Mutating an antibody Fv against ribosomal protein bL17

The target is the bacterial large ribosomal subunit protein bL17: MNHGISLRKLGFYPSYRKSVLRNLATSLILNGRIETTEARAKEVRRIVDKLITKAKEDNLNTRRYAHSVLFDKEAVYKLFELAKEYKDRPGGYTRILKLAKYRRGDGTPLVLIELVKE

The starting Fv, numbered sequentially along each chain, is: VH: QVQLQQSGPRLVRPSQTLSLTCAISGDSISSRFRLWSWIRQSPSRGLEWLGRTYYTYKFIDDYAVSVKSRITVNPDTSRNQFTLQLNSVTPEDTALYYCARDVQEKMRFGYAFGYWGQGTLVTVSS VL: QSALTQPASVSGSPGQSITISCTGTSSEVGVSELVSWYQQHPDKAPKVLLYEVSKRPSGVSSRFSGSKSGNTASLTISGLQAEDQADYHCSSLVSISLEVFGGGTKLTVL

Folding the sequences together gives this model.
Amino acid sequence: MNHGISLRKLGFYPSYRKSVLRNLATSLILNGRIETTEARAKEVRRIVDKLITKAKEDNLNTRRYAHSVLFDKEAVYKLFELAKEYKDRPGGYTRILKLAKYRRGDGTPLVLIELVKE
Amino acid sequence: QVQLQQSGPRLVRPSQTLSLTCAISGDSISSRFRLWSWIRQSPSRGLEWLGRTYYTYKFIDDYAVSVKSRITVNPDTSRNQFTLQLNSVTPEDTALYYCARDVQEKMRFGYAFGYWGQGTLVTVSS
Amino acid sequence: QSALTQPASVSGSPGQSITISCTGTSSEVGVSELVSWYQQHPDKAPKVLLYEVSKRPSGVSSRFSGSKSGNTASLTISGLQAEDQADYHCSSLVSISLEVFGGGTKLTVL
């Protein structure tokens, strides 16, 4: 990320983008599936993969990390339950599927991202 | 084997509520990675997906825009079933109604209807 | 109106291959990678043949195959048999909360 004042214009604030991605990750954990843009889905996949990997070890440090990312205590609870199901799997906790749908206005392609156990 | 058994009245008066039940055997309504849907079929509209429910830490519903103001899909974990309620019916709601569960291959949502109930022909008329 | 267009009917002779198309009818709504195909005999519930374009559930003959190119999905039935005479439906997940079906295709085996 470039350090610079120009990156703070027009809603590109790092804290705003991080908040959007944290909301999406929270929703994915809670609902199992969300619809968003491809770019956001790829970022959410990275966040959730890291969360699940860390949550395989249930201790104070990993719970603090989960609480620092997820907005909802029920999402943190669900994350640690999911991590038990993924214990023998080193990755591949989500899939991204292209929908034939585009965001009105700018035509940005929409995708479905969902939790999977393959 | 997963089986879906439908029940409910076959004749409904206009403006009343259509109510159908789908009983599940060989699976649980609260199983993860399962989509539980209602679909109807008529000569004028063909097959039409109406809505679904599925479980994560709670039940979540998705409804087709065409019926969203009138539809409710209710899971019942104690009886292992789910119901369709469609309010304010008209003769255009006359159709063969199916419940369905998604195909399951690898513990993920399938989005295809792999298991179907036997169907219930519901007539809406005076 | 259906968001997915299928031919109303197709026909073929035993042993031939036939293809049924399923095409999106809107530039904003089309055929996704979550396309499925169903076979429906008279007075019976539909039976899934394919999902996710080309995946066959257990117990479905390898004579049924699927593909997608752009906004069109295709079901191909090879080695056509008399019992293949039925209606065929496509469907697609269009958004997280919306599944749509095509209008259906009647296959006649000559």

All structures and outcomes here are computed predictions rather than measurements, and real binding may differ.

What happens in the first round, when light-chain G30N gives a CDR-L1 glycine a side chain? The modelled interface is about as good as before. Gly30 only grazes the target's Ala100, and asparagine rests against it more fully, but the added contact brings no clear benefit. The starting design stays.

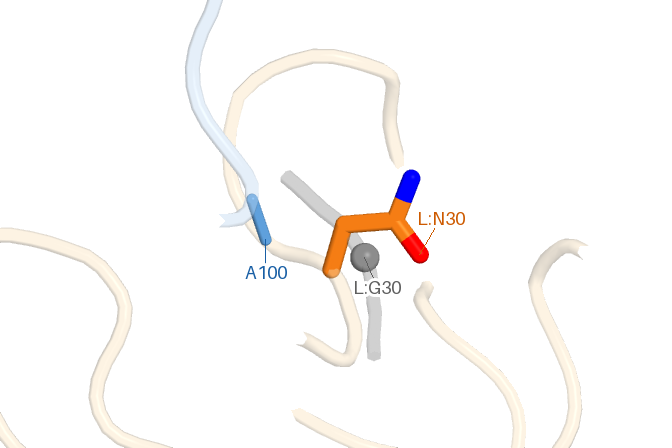
Light-chain G30N beside target Ala100, with the old side chain in gray, the new one in orange and the target in blue. Only one of the repeated predictions is pictured each time, with dashes for its possible hydrogen bonds; some don't hold up in repeat predictions, and the text doesn't count them.

How does heavy-chain Y54R fare in CDR-H2? It underperforms the starting design in silico and is dropped. Tyr54 lies against the target's Arg33 and hydrogen-bonds to it. Arginine stays alongside Arg33 and bonds instead to the backbone of target Asn31, but it brings two positive charges together, a likely cost. Light-chain Leu93 also loses contact with target Leu99.

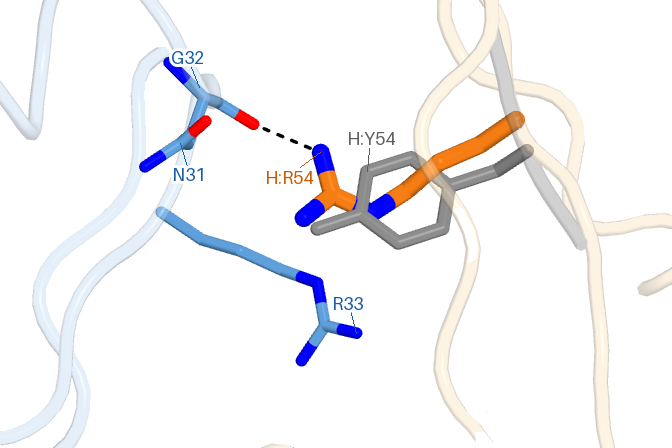
Heavy-chain Y54R with target Asn31, Gly32 and Arg33.

What if heavy-chain R32T arrives with light-chain P57A and E99Y? The result is level with the start, and none is kept. Heavy-chain Arg32 has mixed surroundings, a salt bridge to target Glu85 and a like charge nearby in target Lys78. Threonine gives up both, so the effects may cancel. Neither light-chain position holds a steady contact with the target, before or after.

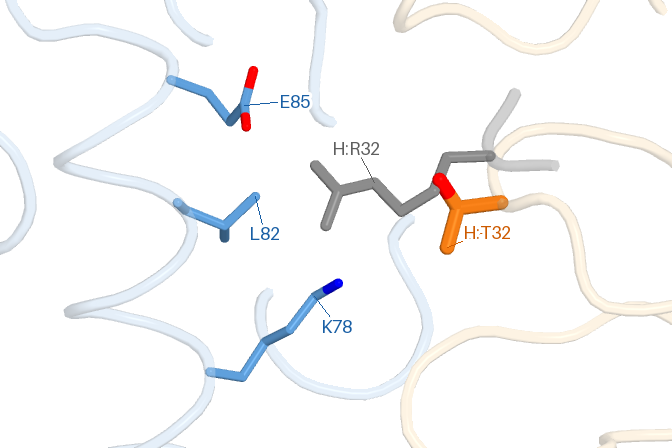
Heavy-chain R32T with target Lys78, Leu82 and Glu85.

What does a smaller ring do in heavy-chain Y57H? The prediction hardly moves, so tyrosine stays. Tyr57 leans on the target's Leu30 and Glu74. Histidine keeps Leu30 and hydrogen-bonds to its backbone but lets go of Glu74, apparently an even trade.

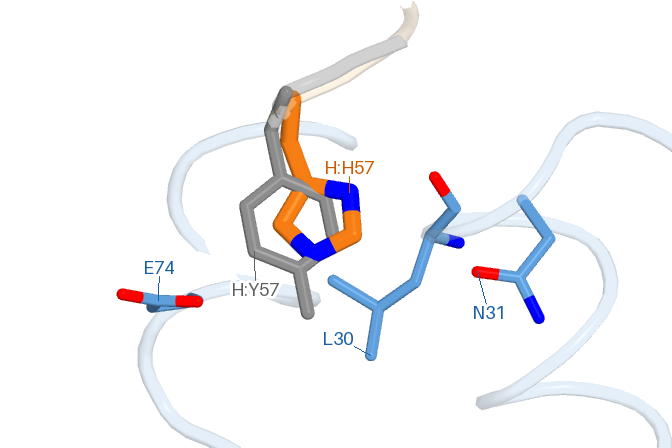
Heavy-chain Y57H with target Leu30, Asn31 and Glu74.

And a shorter acid, light-chain E28D? This round also ties with the starting design, which is retained. Glutamate and aspartate both merely skim the target's Ala100 and Lys101, so the length of this side chain probably matters little.

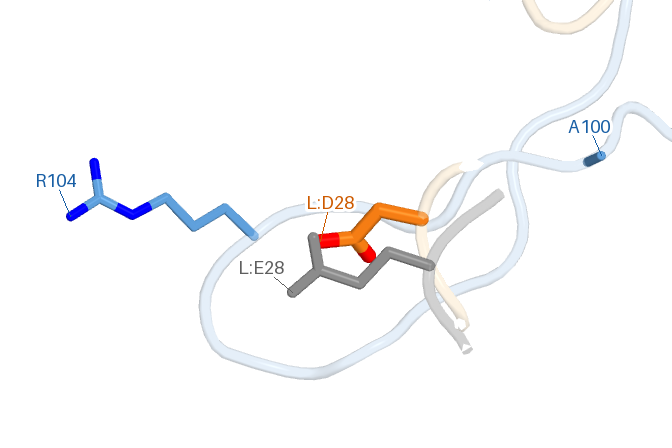
Light-chain E28D with target Ala100 and Arg104.

What comes of combining heavy-chain R32S and F109W with light-chain V31N? The modelled interface improves, and all three mutations enter the best design so far. In heavy-chain CDR-H3, Trp109 preserves the phenylalanine's contact with target Arg33 and its backbone hydrogen bond to Arg95, while the larger ring also reaches Glu114. Where light-chain Val31 only brushed target Ala100, Asn31 lies against Lys98 and hydrogen-bonds to Tyr102. Heavy-chain Ser32 sheds both the salt bridge to target Glu85 and the like-charge pairing with Lys78. Elsewhere, heavy-chain Tyr54 gains a hydrogen bond to the backbone of target Asn31. The broader ring and the new amide are both plausible contributors, but their effects cannot be separated.

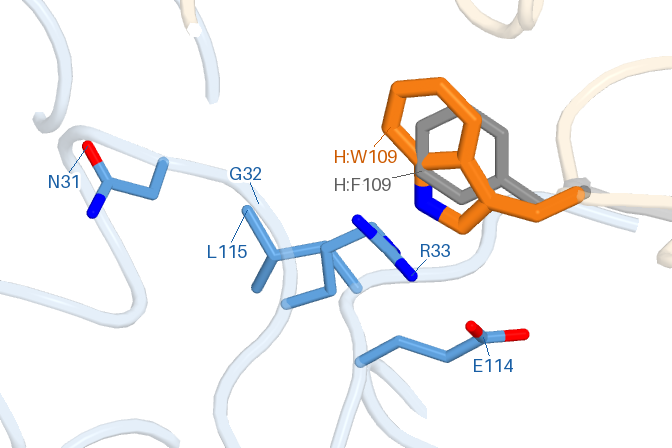
Heavy-chain F109W with target Asn31, Gly32, Arg33, Glu114 and Leu115.

How does CDR-L3 respond to an acid, light-chain I96D? The variant underperforms the best design so far in silico and is set aside. Ile96 nestles among the target's Arg33, Ile34, Glu35 and Leu112. Aspartate forms a salt bridge with Arg33 and keeps a backbone hydrogen bond to Glu35, but the close packing disappears, and light-chain Asn31 loses its bond to target Tyr102. Nonpolar bulk seems to be worth more here than a charge pair.

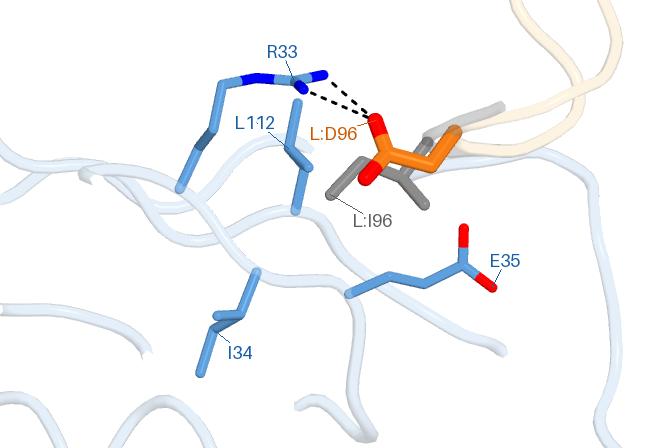
Light-chain I96D with target Arg33, Ile34, Glu35 and Leu112.

Where does heavy-chain I60M lead when joined by light-chain E52D and S92R? The modelled interface deteriorates, and all three are discarded. Heavy-chain Met60 scarcely reaches target Asn31, against which isoleucine sat. Light-chain Asp52, a carbon shorter than glutamate, loses the salt bridge to target Arg95, while light-chain position 92 has no stable target contact with either residue. Heavy-chain Tyr54 also loses its hold on target Asn31 and Arg33. Any of the mutations could be responsible.

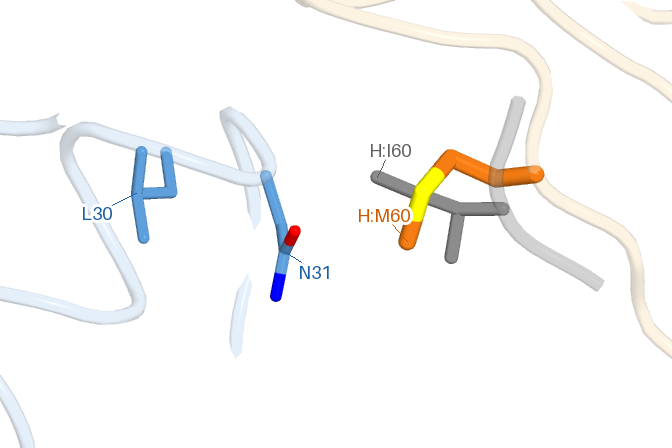
Heavy-chain I60M with target Leu30 and Asn31.

What about the flexible, uncharged side chain of heavy-chain Y54M? It underperforms by a wide margin in silico, so Tyr54 remains. Methionine still touches target Arg33, but it has no hydroxyl to bond with the backbone of Asn31. Heavy-chain Tyr111 also loses its hydrogen bond to Arg33, although heavy-chain Trp109 gains one to the backbone of target Gly32. The tyrosine may help organize the contacts around Arg33 as well as making its own.

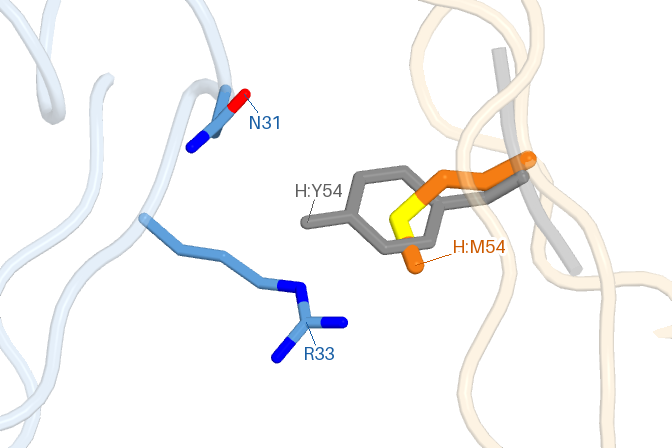
Heavy-chain Y54M with target Asn31 and Arg33.

How does methionine do at another site, in light-chain L93M? This design outperforms the best so far in silico and takes its place. Leu93 rested on target Leu99, whereas Met93 makes only glancing contact with Arg33, Leu99 and Ala100, so its own contacts do not explain the gain. The benefit may be indirect: heavy-chain Tyr111 now meets target Leu97 and light-chain Val94 meets Ala100, though light-chain Ile96 loses a backbone hydrogen bond to Arg33.

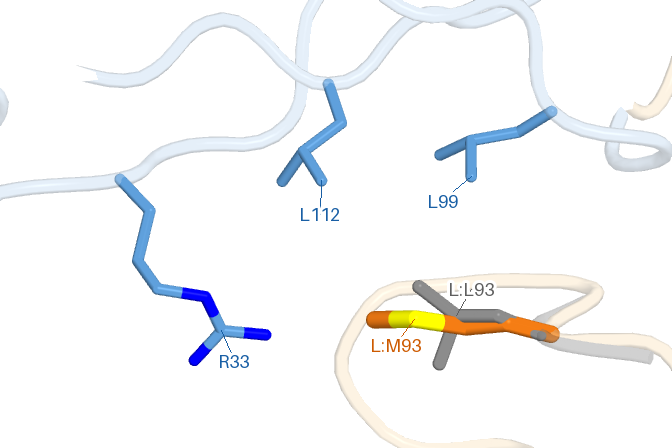
Light-chain L93M with target Arg33, Leu99 and Leu112.

What follows from a long, charged side chain in light-chain S27R? The modelled interface holds steady, and the mutation is not carried forward. Serine skirts the target's Ala100 and Tyr102, while arginine settles against Tyr102. As with light-chain G30N, a fuller contact from CDR-L1 does not by itself make a better design.

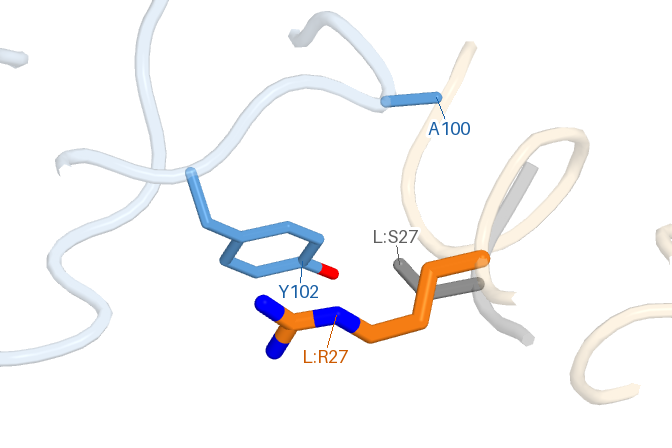
Light-chain S27R with target Ala100 and Tyr102.

And a large aromatic in the same loop, light-chain S32W? Here the modelled interface deteriorates, and serine is kept. Both residues contact target Ala100, but with tryptophan present, light-chain Val94 loses its packing and its backbone hydrogen bond to that alanine, and heavy-chain Tyr111 parts from target Leu97. New contacts appear, including light-chain Met93 against target Leu112, without making up the difference. The bulky ring probably displaces its neighbors.

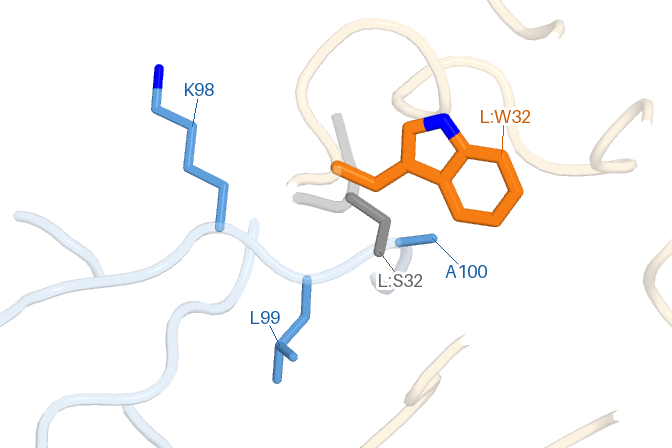
Light-chain S32W with target Lys98, Leu99 and Ala100.

What is the effect of heavy-chain Y54F together with light-chain E33H and V94W? The combination underperforms badly in silico and is dropped. Lacking the hydroxyl, heavy-chain Phe54 loses the bond to target Asn31 and hardly meets Arg33. Light-chain Glu33 lay against target Lys98 and bonded to its backbone through both side chain and main chain, whereas histidine keeps only a faint contact. Light-chain Trp94 preserves valine's packing and backbone bonds with target Ala100 and Lys101. The contacts point toward the first two mutations, though this round isolates neither.

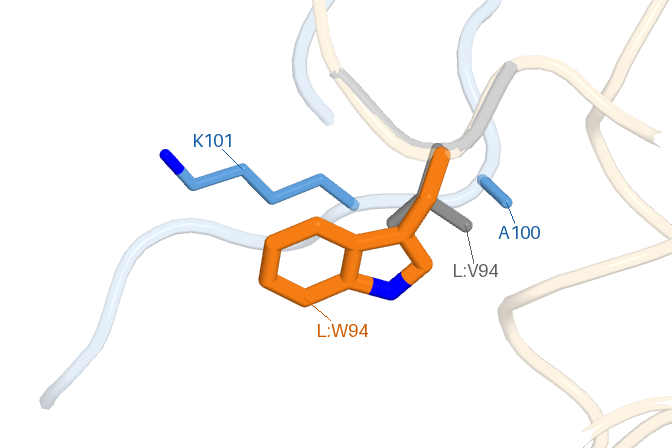
Light-chain V94W with target Ala100 and Lys101.

What happens when heavy-chain M107G removes a side chain from CDR-H3? The modelled interface improves, and the mutation is kept. Met107 lay against target Lys117 and formed a backbone-to-backbone hydrogen bond with it. Glycine retains only the bond, so the contacts alone do not account for the gain. Perhaps its freer backbone lets the loop sit more comfortably.

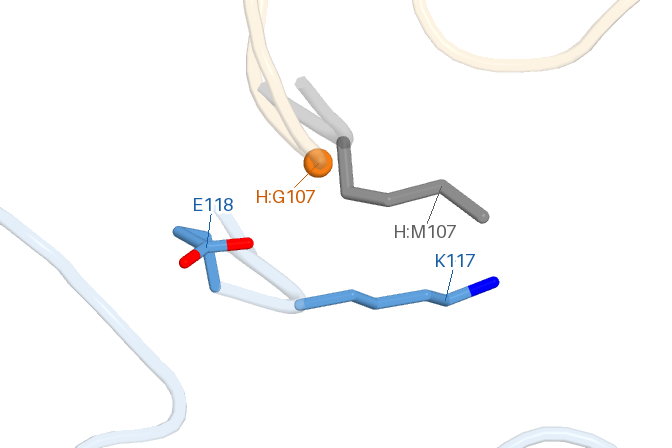
Heavy-chain M107G with target Lys117 and Glu118.

This design is the best overall and far outperforms the start in silico, with a confidently predicted interface. It carries heavy-chain R32S, M107G and F109W and light-chain V31N and L93M: VH: QVQLQQSGPRLVRPSQTLSLTCAISGDSISSSFRLWSWIRQSPSRGLEWLGRTYYTYKFIDDYAVSVKSRITVNPDTSRNQFTLQLNSVTPEDTALYYCARDVQEKGRWGYAFGYWGQGTLVTVSS VL: QSALTQPASVSGSPGQSITISCTGTSSEVGNSELVSWYQQHPDKAPKVLLYEVSKRPSGVSSRFSGSKSGNTASLTISGLQAEDQADYHCSSMVSISLEVFGGGTKLTVL

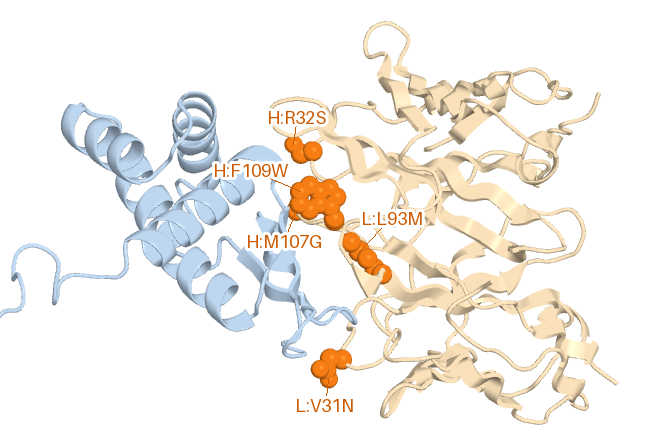
The final complex, with the target in pale blue, the binder in pale orange and the side chains that differ from the start as orange spheres.

What, then, does bL17 want from a binder? The predictions favor surrounding its Arg33 and the neighboring strands with aromatic and nonpolar side chains: heavy-chain Tyr54, Trp109 and Tyr111, and light-chain Ile96. Heavy-chain position 54 appears to need both a ring and a hydroxyl. Acids complement the target's arginines, heavy-chain Asp62 at Arg33 and light-chain Glu52 at Arg95, although neither is tested alone.

Along the target's stretch from Lys98 to Tyr102, the favored design forms hydrogen bonds through light-chain Asn31, Glu33 and the backbone of Val94, with a small residue at light-chain position 32 and methionine at 93. At target Lys117, a backbone bond from heavy-chain Gly107 suffices.

The predictions argue against replacing heavy-chain Tyr54, trading the packing of light-chain Ile96 for a salt bridge, or putting a large ring at light-chain position 32. An added contact is best judged by what happens to the contacts around it.